Side-chain substitutions in an antibody Fv against a viral ACB domain

Our target is an ACB domain-containing protein from a viral metagenome, or possibly one domain of it: MELNLEQQFQDYVALIKTKDPLPSDSDLLILYGLYKQSTQGDCNTPQPWSIQLAARARWDAWYKNYGMDRNVAMEKYIEKVNELMDEQNGGQ

Our starting binder is an antibody Fv: VH: QVQLQQSGDDLVKPGASVKLSCKASGYTFTDYYMDWIKQRPGQGLEWIGRIDTKSGKTYYNEIFKGKATLTVDISSSTAYIQLSSLSSEDSAVYFCAREDSKRRAFEYWGQGTSVTVSS VL: DIQMTQSPASLSASVGETVTITCRTSGDTFFILAWYQQKQGKSPQLLVYNADTLLDGVPSRFSGSGSVTQYTLKISSLQPEDFGNYYCQHYFYGEATFGGGTKVEIK

Structure prediction before any mutation:
Amino acid sequence: MELNLEQQFQDYVALIKTKDPLPSDSDLLILYGLYKQSTQGDCNTPQPWSIQLAARARWDAWYKNYGMDRNVAMEKYIEKVNELMDEQNGGQ
Amino acid sequence: QVQLQQSGDDLVKPGASVKLSCKASGYTFTDYYMDWIKQRPGQGLEWIGRIDTKSGKTYYNEIFKGKATLTVDISSSTAYIQLSSLSSEDSAVYFCAREDSKRRAFEYWGQGTSVTVSS
Amino acid sequence: DIQMTQSPASLSASVGETVTITCRTSGDTFFILAWYQQKQGKSPQLLVYNADTLLDGVPSRFSGSGSVTQYTLKISSLQPEDFGNYYCQHYFYGEATFGGGTKVEIK
């Protein structure tokens, strides 16, 4: 039985919002980069200037996945969310 | 119950410095970051910066670097903002607000302190 | 870094109307976006966080939606106590940014 990957991906986008506390900024950047690759494909915007710290960090996280297949990005997103949720559950 | 009690309003001269306080109660002070927000009369909200109340590490909005200095006194559960080289543009209400890591938002705010810089 | 543009800057509405306020961000905010109400002379009050999660105790006529770069606060069946200013806010990577605000006035 195969699940609809797109639907599973959207379910996991919602699931990470329930994490308490929310992930670290580093982990949020990883999730963000995979999210953008999954929904919009390869990075197609100009790189922000380095002085724009937050915008540059988000762009770099997206660009890091350049060339990754959208379905692979969705699978990696789901895997990362599972890791973060398992750490919460295992941390008791 | 969570409370953030801010110091009283100040009238100050241009070029002076002022230090405002925000005393926290009803929770463990070092478990949450403290943020400061500026609001000029009739204007919107401007984030100044935050301080990690446990370590003292600070993050500033770039436009407030050199203007604002955030500190804490853990023993009194009090956060401070010092504003230097005051000018009329610094006349505003200053709020403290507690950051909530789950929400990345501010559920609890102080009542605000009005600073008036008069020539 | 992230700039937040709210629209409209002001609006006039009657009690019972439904109003919508939009917050557009200059960069992706993922889902880390909050909405505040501020009444004249008072501290802001949190309404919505994580884009669409209503804070306990906030009336259900408030709702948030949106993601990434565009977010909406909807107020259904406007009440007299809902007039005031509304702000969106993003907090990420050690920085927070507020939108410019939307003034909701009685018509």

The structures here are predicted, and each verdict on binding is computed from them rather than measured. H: and L: mark the binder's heavy and light chains, target residues have no prefix, and numbering is sequential along each chain.

Let's look at the site. It is mostly helical, with a loop running through P21, L22, P23 and S24. It offers hydrophobic surface at L28, L29, L31, Y32 and Y35, along with charges at K17, D25, K36 and R58. The light chain covers most of this, while CDR-H3 sits by the loop.

1. We begin with H:S101M and H:R104V in CDR-H3, plus L:D28Y in CDR-L1. The serine grazes P21 and L22. The arginine forms a salt bridge with D25 and hydrogen-bonds to the P23 backbone. The aspartate pairs with K36 and hydrogen-bonds to Y32 and, through its backbone, R58. Here's the takeaway: predicted binding deteriorates sharply. The variant cannot be placed reliably on the target, plausibly because charged partners for D25 and K36 are gone.

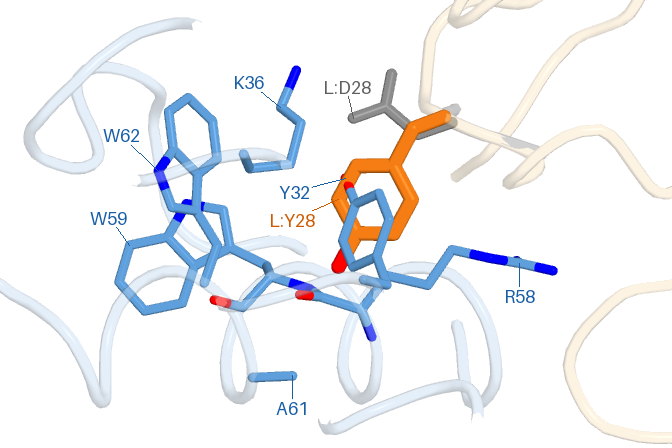
L:D28Y laid onto the earlier pose near Y32, K36 and R58, with the old side chain gray, the new one orange and target residues blue. These views use one predicted model apiece and draw its polar contacts as dashes; the discussion ignores those that don't recur across predictions.

2. Back on the starting design, we combine L:D28Y with L:F30Y in CDR-L1 and L:Y93W in CDR-L3. The aspartate pairs with K36, the phenylalanine rests against L31, Y32, Y35 and Y77, and the tyrosine meets D25, L29 and A57. This variant gives a large loss in predicted affinity. Its position is too uncertain to show new contacts. Every substitution adds bulk, so crowding may compound the lost charge.

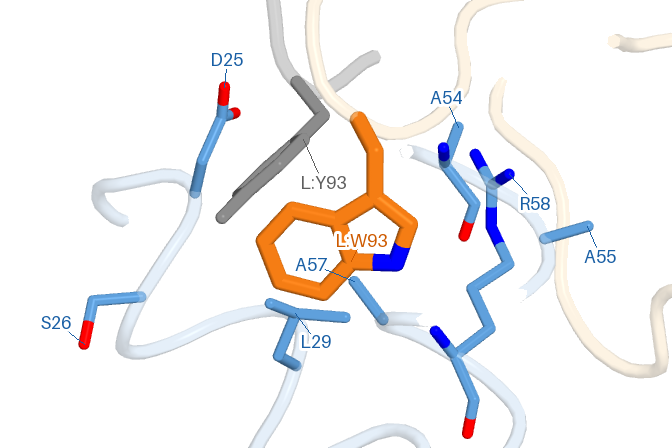
L:Y93W overlaid on the earlier pose, beside D25, L29 and A57.

3. Now take L:Y93L alone, replacing the ring that lies against D25, L29 and A57. Applied to this binder, it is predicted to be beneficial, and it becomes the best design so far. Leucine keeps the backbone hydrogen bond and packing with D25 but gives up L29 and A57, while L:F92 trades L28 for A54. Perhaps a smaller side chain lets CDR-L3 settle more comfortably.

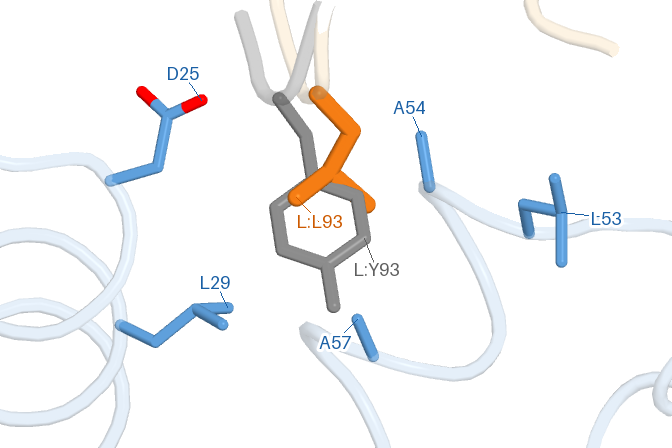
L:Y93L with D25, L29, A54 and A57.

4. Carrying L:Y93L forward, we add H:K102Q in CDR-H3, L:D28N and L:F30P. The lysine touches D20 and P21, the aspartate pairs with K36, and the phenylalanine covers L31, Y32 and Y35. According to the prediction, the binder becomes far worse at holding the target. No dependable arrangement emerges. Asparagine cannot form a salt bridge, and proline removes the aromatic ring while constraining the backbone; either could contribute.

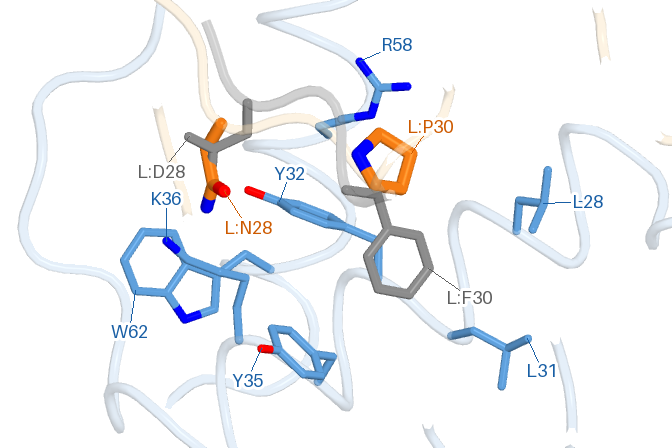
L:D28N and L:F30P on the earlier pose, near Y32, Y35 and K36.

5. Next come H:S101R, H:K102R and, in CDR-L3, L:F92L. The serine brushes L22, the lysine meets D20 and P21, and the phenylalanine contacts D25, L29, A54 and R58. Predicted binding after these substitutions: greatly reduced. H:R101 still only brushes L22, and H:R102 gains a salt bridge with D20, but L:L92 loses L29 and A54. The lost hydrophobic packing may outweigh the new charge pair.

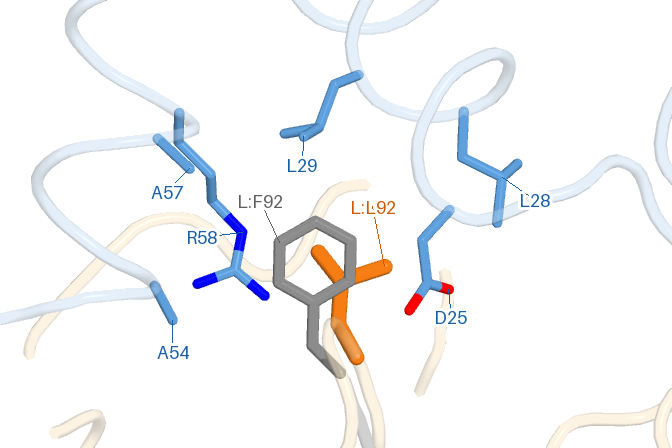
L:F92L among D25, L29, A54 and R58.

6. Here we make L:F30L, along with L:H90R and L:F92W in CDR-L3. The histidine hydrogen-bonds to R58, L:F30 covers L31, Y32 and Y35, and L:F92 reaches from D25 and L29 to A54 and R58. This variant is one to drop, as it is expected to bind far worse. Its contacts cannot be read with confidence. An arginine facing R58 could be repelled, and the resized hydrophobic side chains may fit poorly.

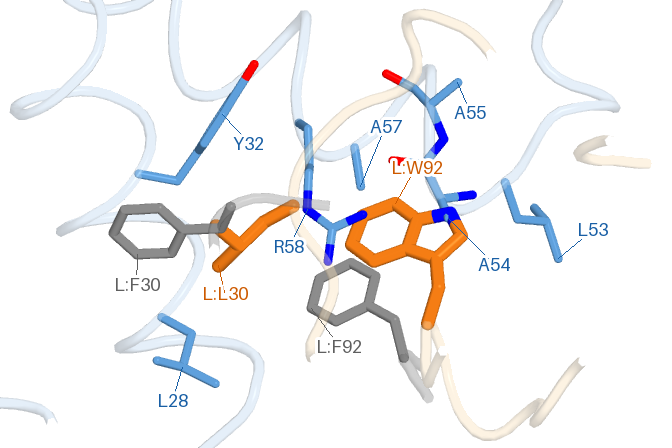
L:F30L and L:F92W superimposed on the earlier pose, with L28, Y32, A54 and R58.

7. Consider H:R104L with L:F92Y. The arginine holds P23 and D25, and the phenylalanine also leans on D25, as well as L29, A54 and R58. The takeaway is that computed binding falls steeply. We get no trustworthy placement. Leucine cannot reproduce the arginine's polar bonds, and tyrosine's hydroxyl may be costly to bury, but we can't separate those effects.

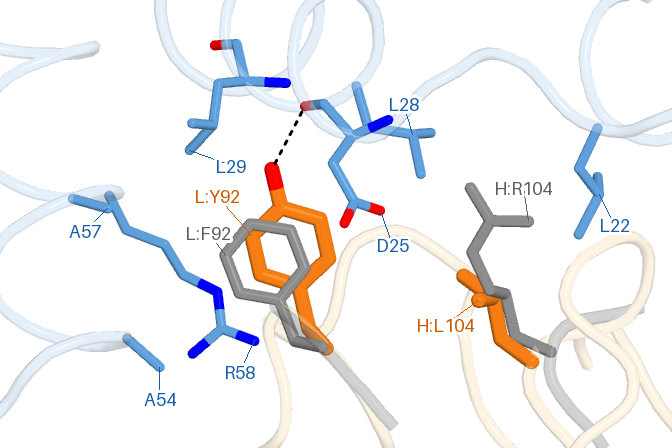
L:F92Y and H:R104L near L22, D25, L29 and R58.

8. We turn to H:K102A, H:R104N and L:F30M. The lysine lies along D20 and P21, the arginine bonds to P23 and D25, and the ring sits on L31, Y32 and Y35. The result is a heavy loss of predicted affinity, with the binding geometry left unresolved. Removing positive charge near the target's aspartates may hurt, as may swapping a flat ring for a flexible chain.

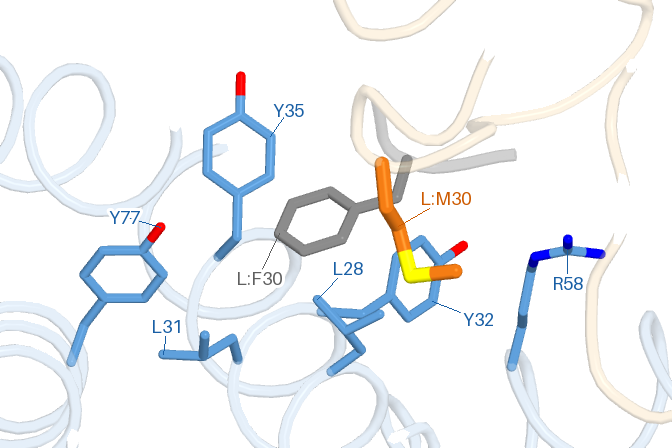
L:F30M beside L31, Y32, Y35 and Y77.

9. This design combines H:T53P in CDR-H2 with H:S101N and H:K102R. The threonine has no consistent target contact, the serine skims L22, and the lysine touches D20 and P21. Applied together, these are predicted to benefit binding, and all three join the best design so far. H:R102 rests on P21 and makes a backbone-to-backbone hydrogen bond with L22, while H:P53 and H:N101 make no lasting contact. That bond may explain the gain, although any of the three could have reshaped the loops.

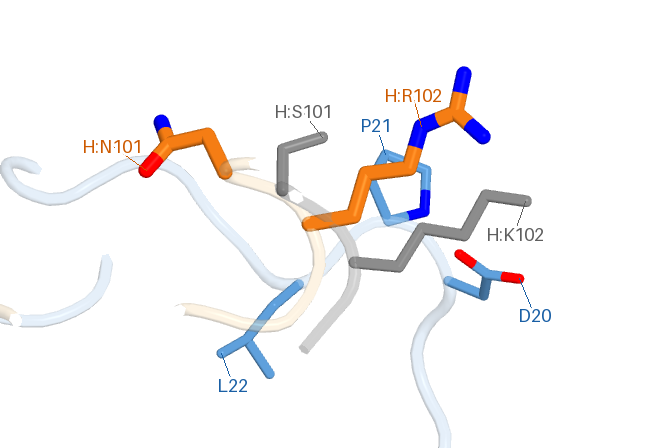
H:K102R and H:S101N alongside D20, P21 and L22.

10. From there we try H:R102S, L:D28Y and L:F30Y. The arginine engages P21 and L22, the aspartate Y32, K36 and R58, and the phenylalanine L31, Y32 and Y35. The prediction has this binder holding the target much less well, without a well-defined orientation. Every design containing L:D28Y has fared this way, which casts suspicion on it, though it never appears alone.

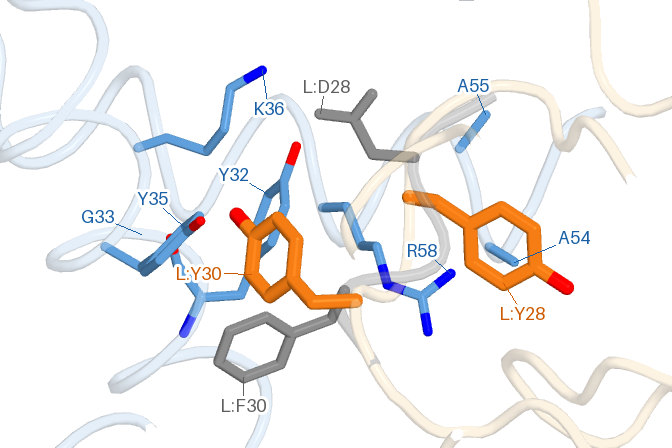
L:F30Y and L:D28Y mapped onto the earlier pose, near Y32, Y35, K36 and R58.

11. Now we introduce two tyrosines, H:R104Y and L:F30Y. The arginine bonds to P23 and D25, and the phenylalanine lies against L31, Y32 and Y35. Modelled binding afterwards: reduced. Yet H:Y104 contacts L22 and L28 and hydrogen-bonds to P23 and D25, while L:Y30 keeps its packing and hydrogen-bonds to Y77. One reading is that these neutral contacts cannot replace the salt bridge to D25.

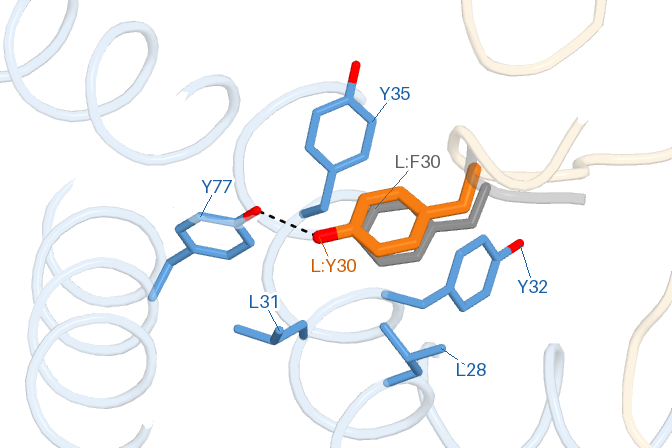
L:F30Y with L31, Y32, Y35 and Y77.

12. Our next pair is H:D31S in CDR-H1 and L:I32L in CDR-L1. The aspartate has no stable target contact, and the isoleucine only just reaches L22, L28 and R58. This variant is a keeper: it is predicted to bind better and becomes the best design so far. L:L32 now settles against L28, as does L:F92, which lets go of A54 and R58. L:L93 picks up L29, and the framework residue L:I2 meets R58. Leucine's different branching may improve the hydrophobic fit, though we can't exclude a contribution from H:D31S.

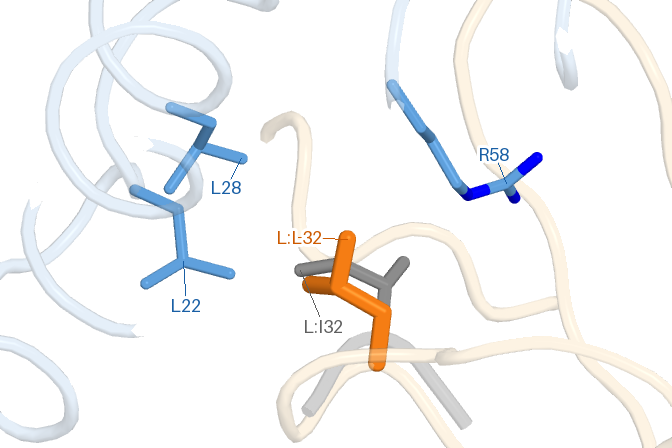
L:I32L near L22, L28 and R58.

13. On that background we test H:R104N with L:F30Y, again changing the partner of P23 and D25 and the ring on L31, Y32 and Y35. The takeaway here is that predicted binding deteriorates. L:Y30 hydrogen-bonds to Y77, but H:N104 scarcely reaches L22 and D25, and L:L32 slips off L28. Asparagine is probably too short, as well as uncharged, to do the arginine's job.

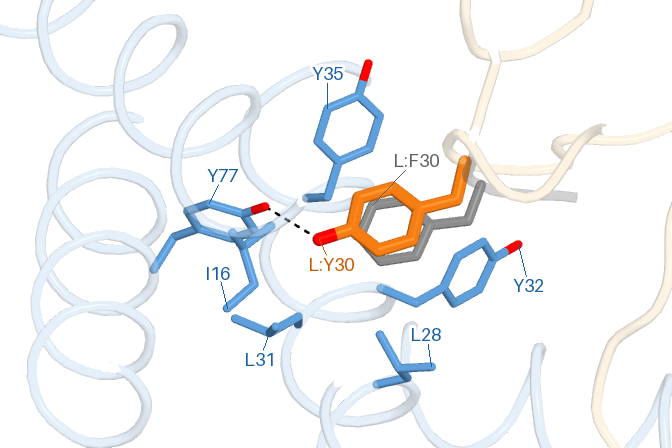
L:F30Y surrounded by I16, L31, Y32, Y35 and Y77.

14. In CDR-L3, we pair L:F92L with L:L93Y, which restores the starting tyrosine. The phenylalanine contacts D25, L28 and L29, and the leucine D25, L29 and A54. This variant shows a large drop in predicted affinity. L:L92 reaches L28, L29, Y32 and R58, and L:Y93 meets D25, L29 and A57. However, the backbone hydrogen bond to D25 disappears, and L:L32 loses L28. The loop may sit less favorably, but the contacts don't fully explain so large a loss.

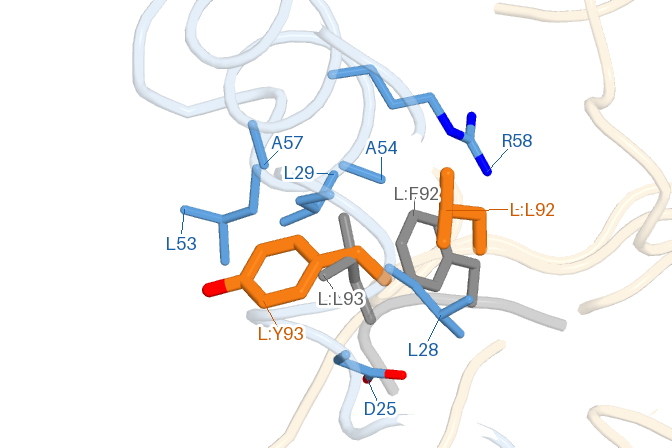
L:L93Y and L:F92L with D25, L28, L29, A57 and R58.

15. Within CDR-H3, we make H:R103Y, H:R104N and H:F106Y. H:R103 grazes L22, H:R104 bonds to P23 and D25, and H:F106 has no regular target contact. Together these are predicted to be strongly detrimental to binding. H:Y103 still grazes L22, H:Y106 gains no steady contact, and H:N104 rests on L22 without the arginine's polar bonds. L:F31 also loses L22 and L:L32 loses L28, suggesting that the disturbance spreads to the light chain.

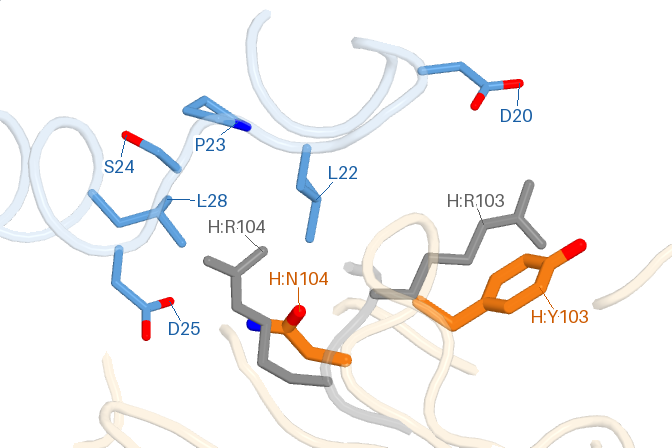
H:R104N and H:R103Y beside L22, P23 and D25.

16. What about H:R104N by itself, replacing only the partner of P23 and D25? According to the prediction, the binder is worse at holding the target. Asparagine makes only glancing contact with L22 and D25, and L:N50 in CDR-L2 exchanges a hydrogen bond to the K17 backbone for contact with L22. This isolates the arginine's value, which probably lies in its reach and charge. It also suggests that L:F30Y offers no clear rescue in design 13, and that the other substitutions deepen the loss in design 15.

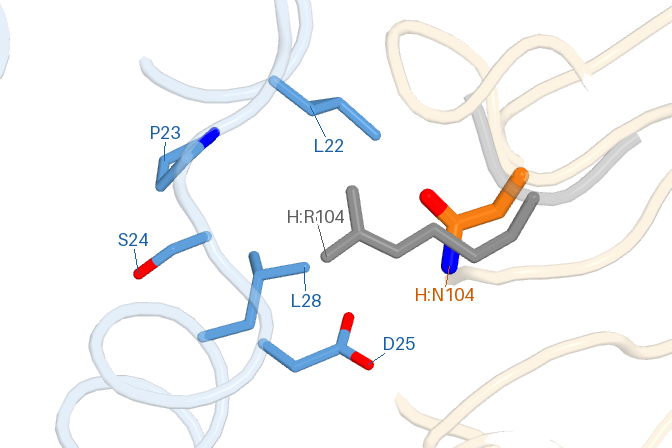
H:R104N with L22, P23, S24 and D25.

17. We return to CDR-L3 for L:H90Q, where the histidine hydrogen-bonds to R58. Predicted binding after this substitution: about unchanged, so we keep the histidine. Glutamine makes no persistent target contact. L:F92 gains Y32 and R58 but leaves D25, L:L32 loses L28, and H:R104 loses its bond to P23 while keeping the salt bridge. The histidine's bond seems dispensable, perhaps because the repacking compensates.

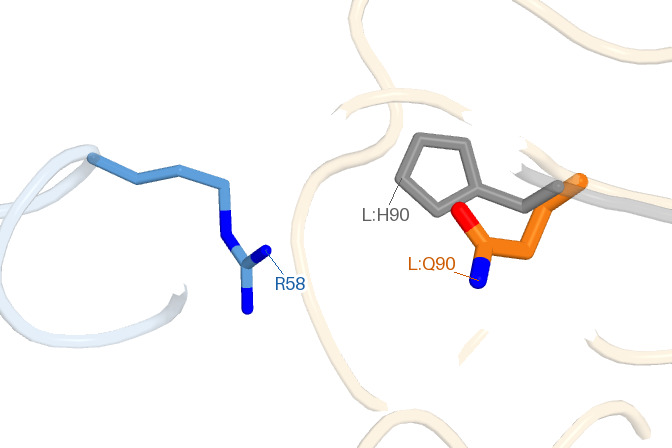
L:H90Q and the target's R58.

The overall best is design 12, which carries H:D31S, H:T53P, H:S101N, H:K102R, L:I32L and L:Y93L. It is predicted to bind far better than the start, with moderate confidence in the modelled interface.

Here is its sequence: VH: QVQLQQSGDDLVKPGASVKLSCKASGYTFTSYYMDWIKQRPGQGLEWIGRIDPKSGKTYYNEIFKGKATLTVDISSSTAYIQLSSLSSEDSAVYFCAREDNRRRAFEYWGQGTSVTVSS VL: DIQMTQSPASLSASVGETVTITCRTSGDTFFLLAWYQQKQGKSPQLLVYNADTLLDGVPSRFSGSGSVTQYTLKISSLQPEDFGNYYCQHYFLGEATFGGGTKVEIK

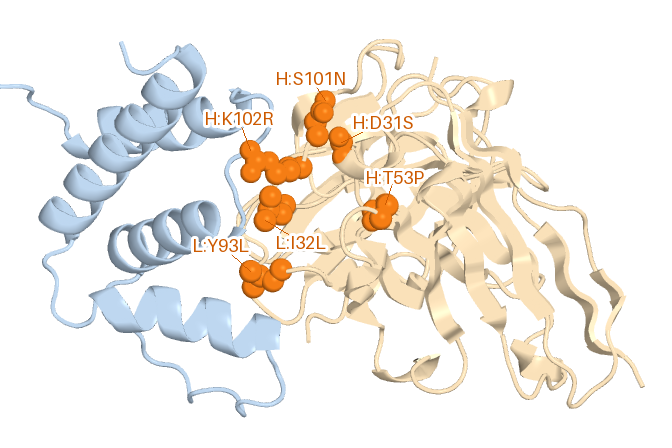
The whole final complex, with the target pale blue, the binder pale orange and side chains that differ from the start as orange spheres.

So what does this target want? The predictions favor complementary charges around a snug hydrophobic center. The clearest case is a long, positive side chain at H:104, facing D25. They also favor keeping aspartate at L:28, facing K36, although that evidence comes from combined substitutions.

For the center, they favor phenylalanine at L:30 against L31, Y32 and Y35, and at L:92 against L28 and L29. Leucine is preferred to tyrosine at L:93, and leucine probably helps at L:32. Arginine at H:102 fits beside P21 in the company of H:P53 and H:N101, and L:90 tolerates glutamine. L:F31, against I16, K17 and L22, and L:D52, paired with K17, also belong to the interface but remain untested.

The predictions argue against neutralizing the partners of D25 and K36, and against combinations that replace the phenylalanine at L:30 or L:92. Be wary, too, of trading an established salt bridge for extra hydrogen bonds, because on this surface more contacts need not mean better predicted binding.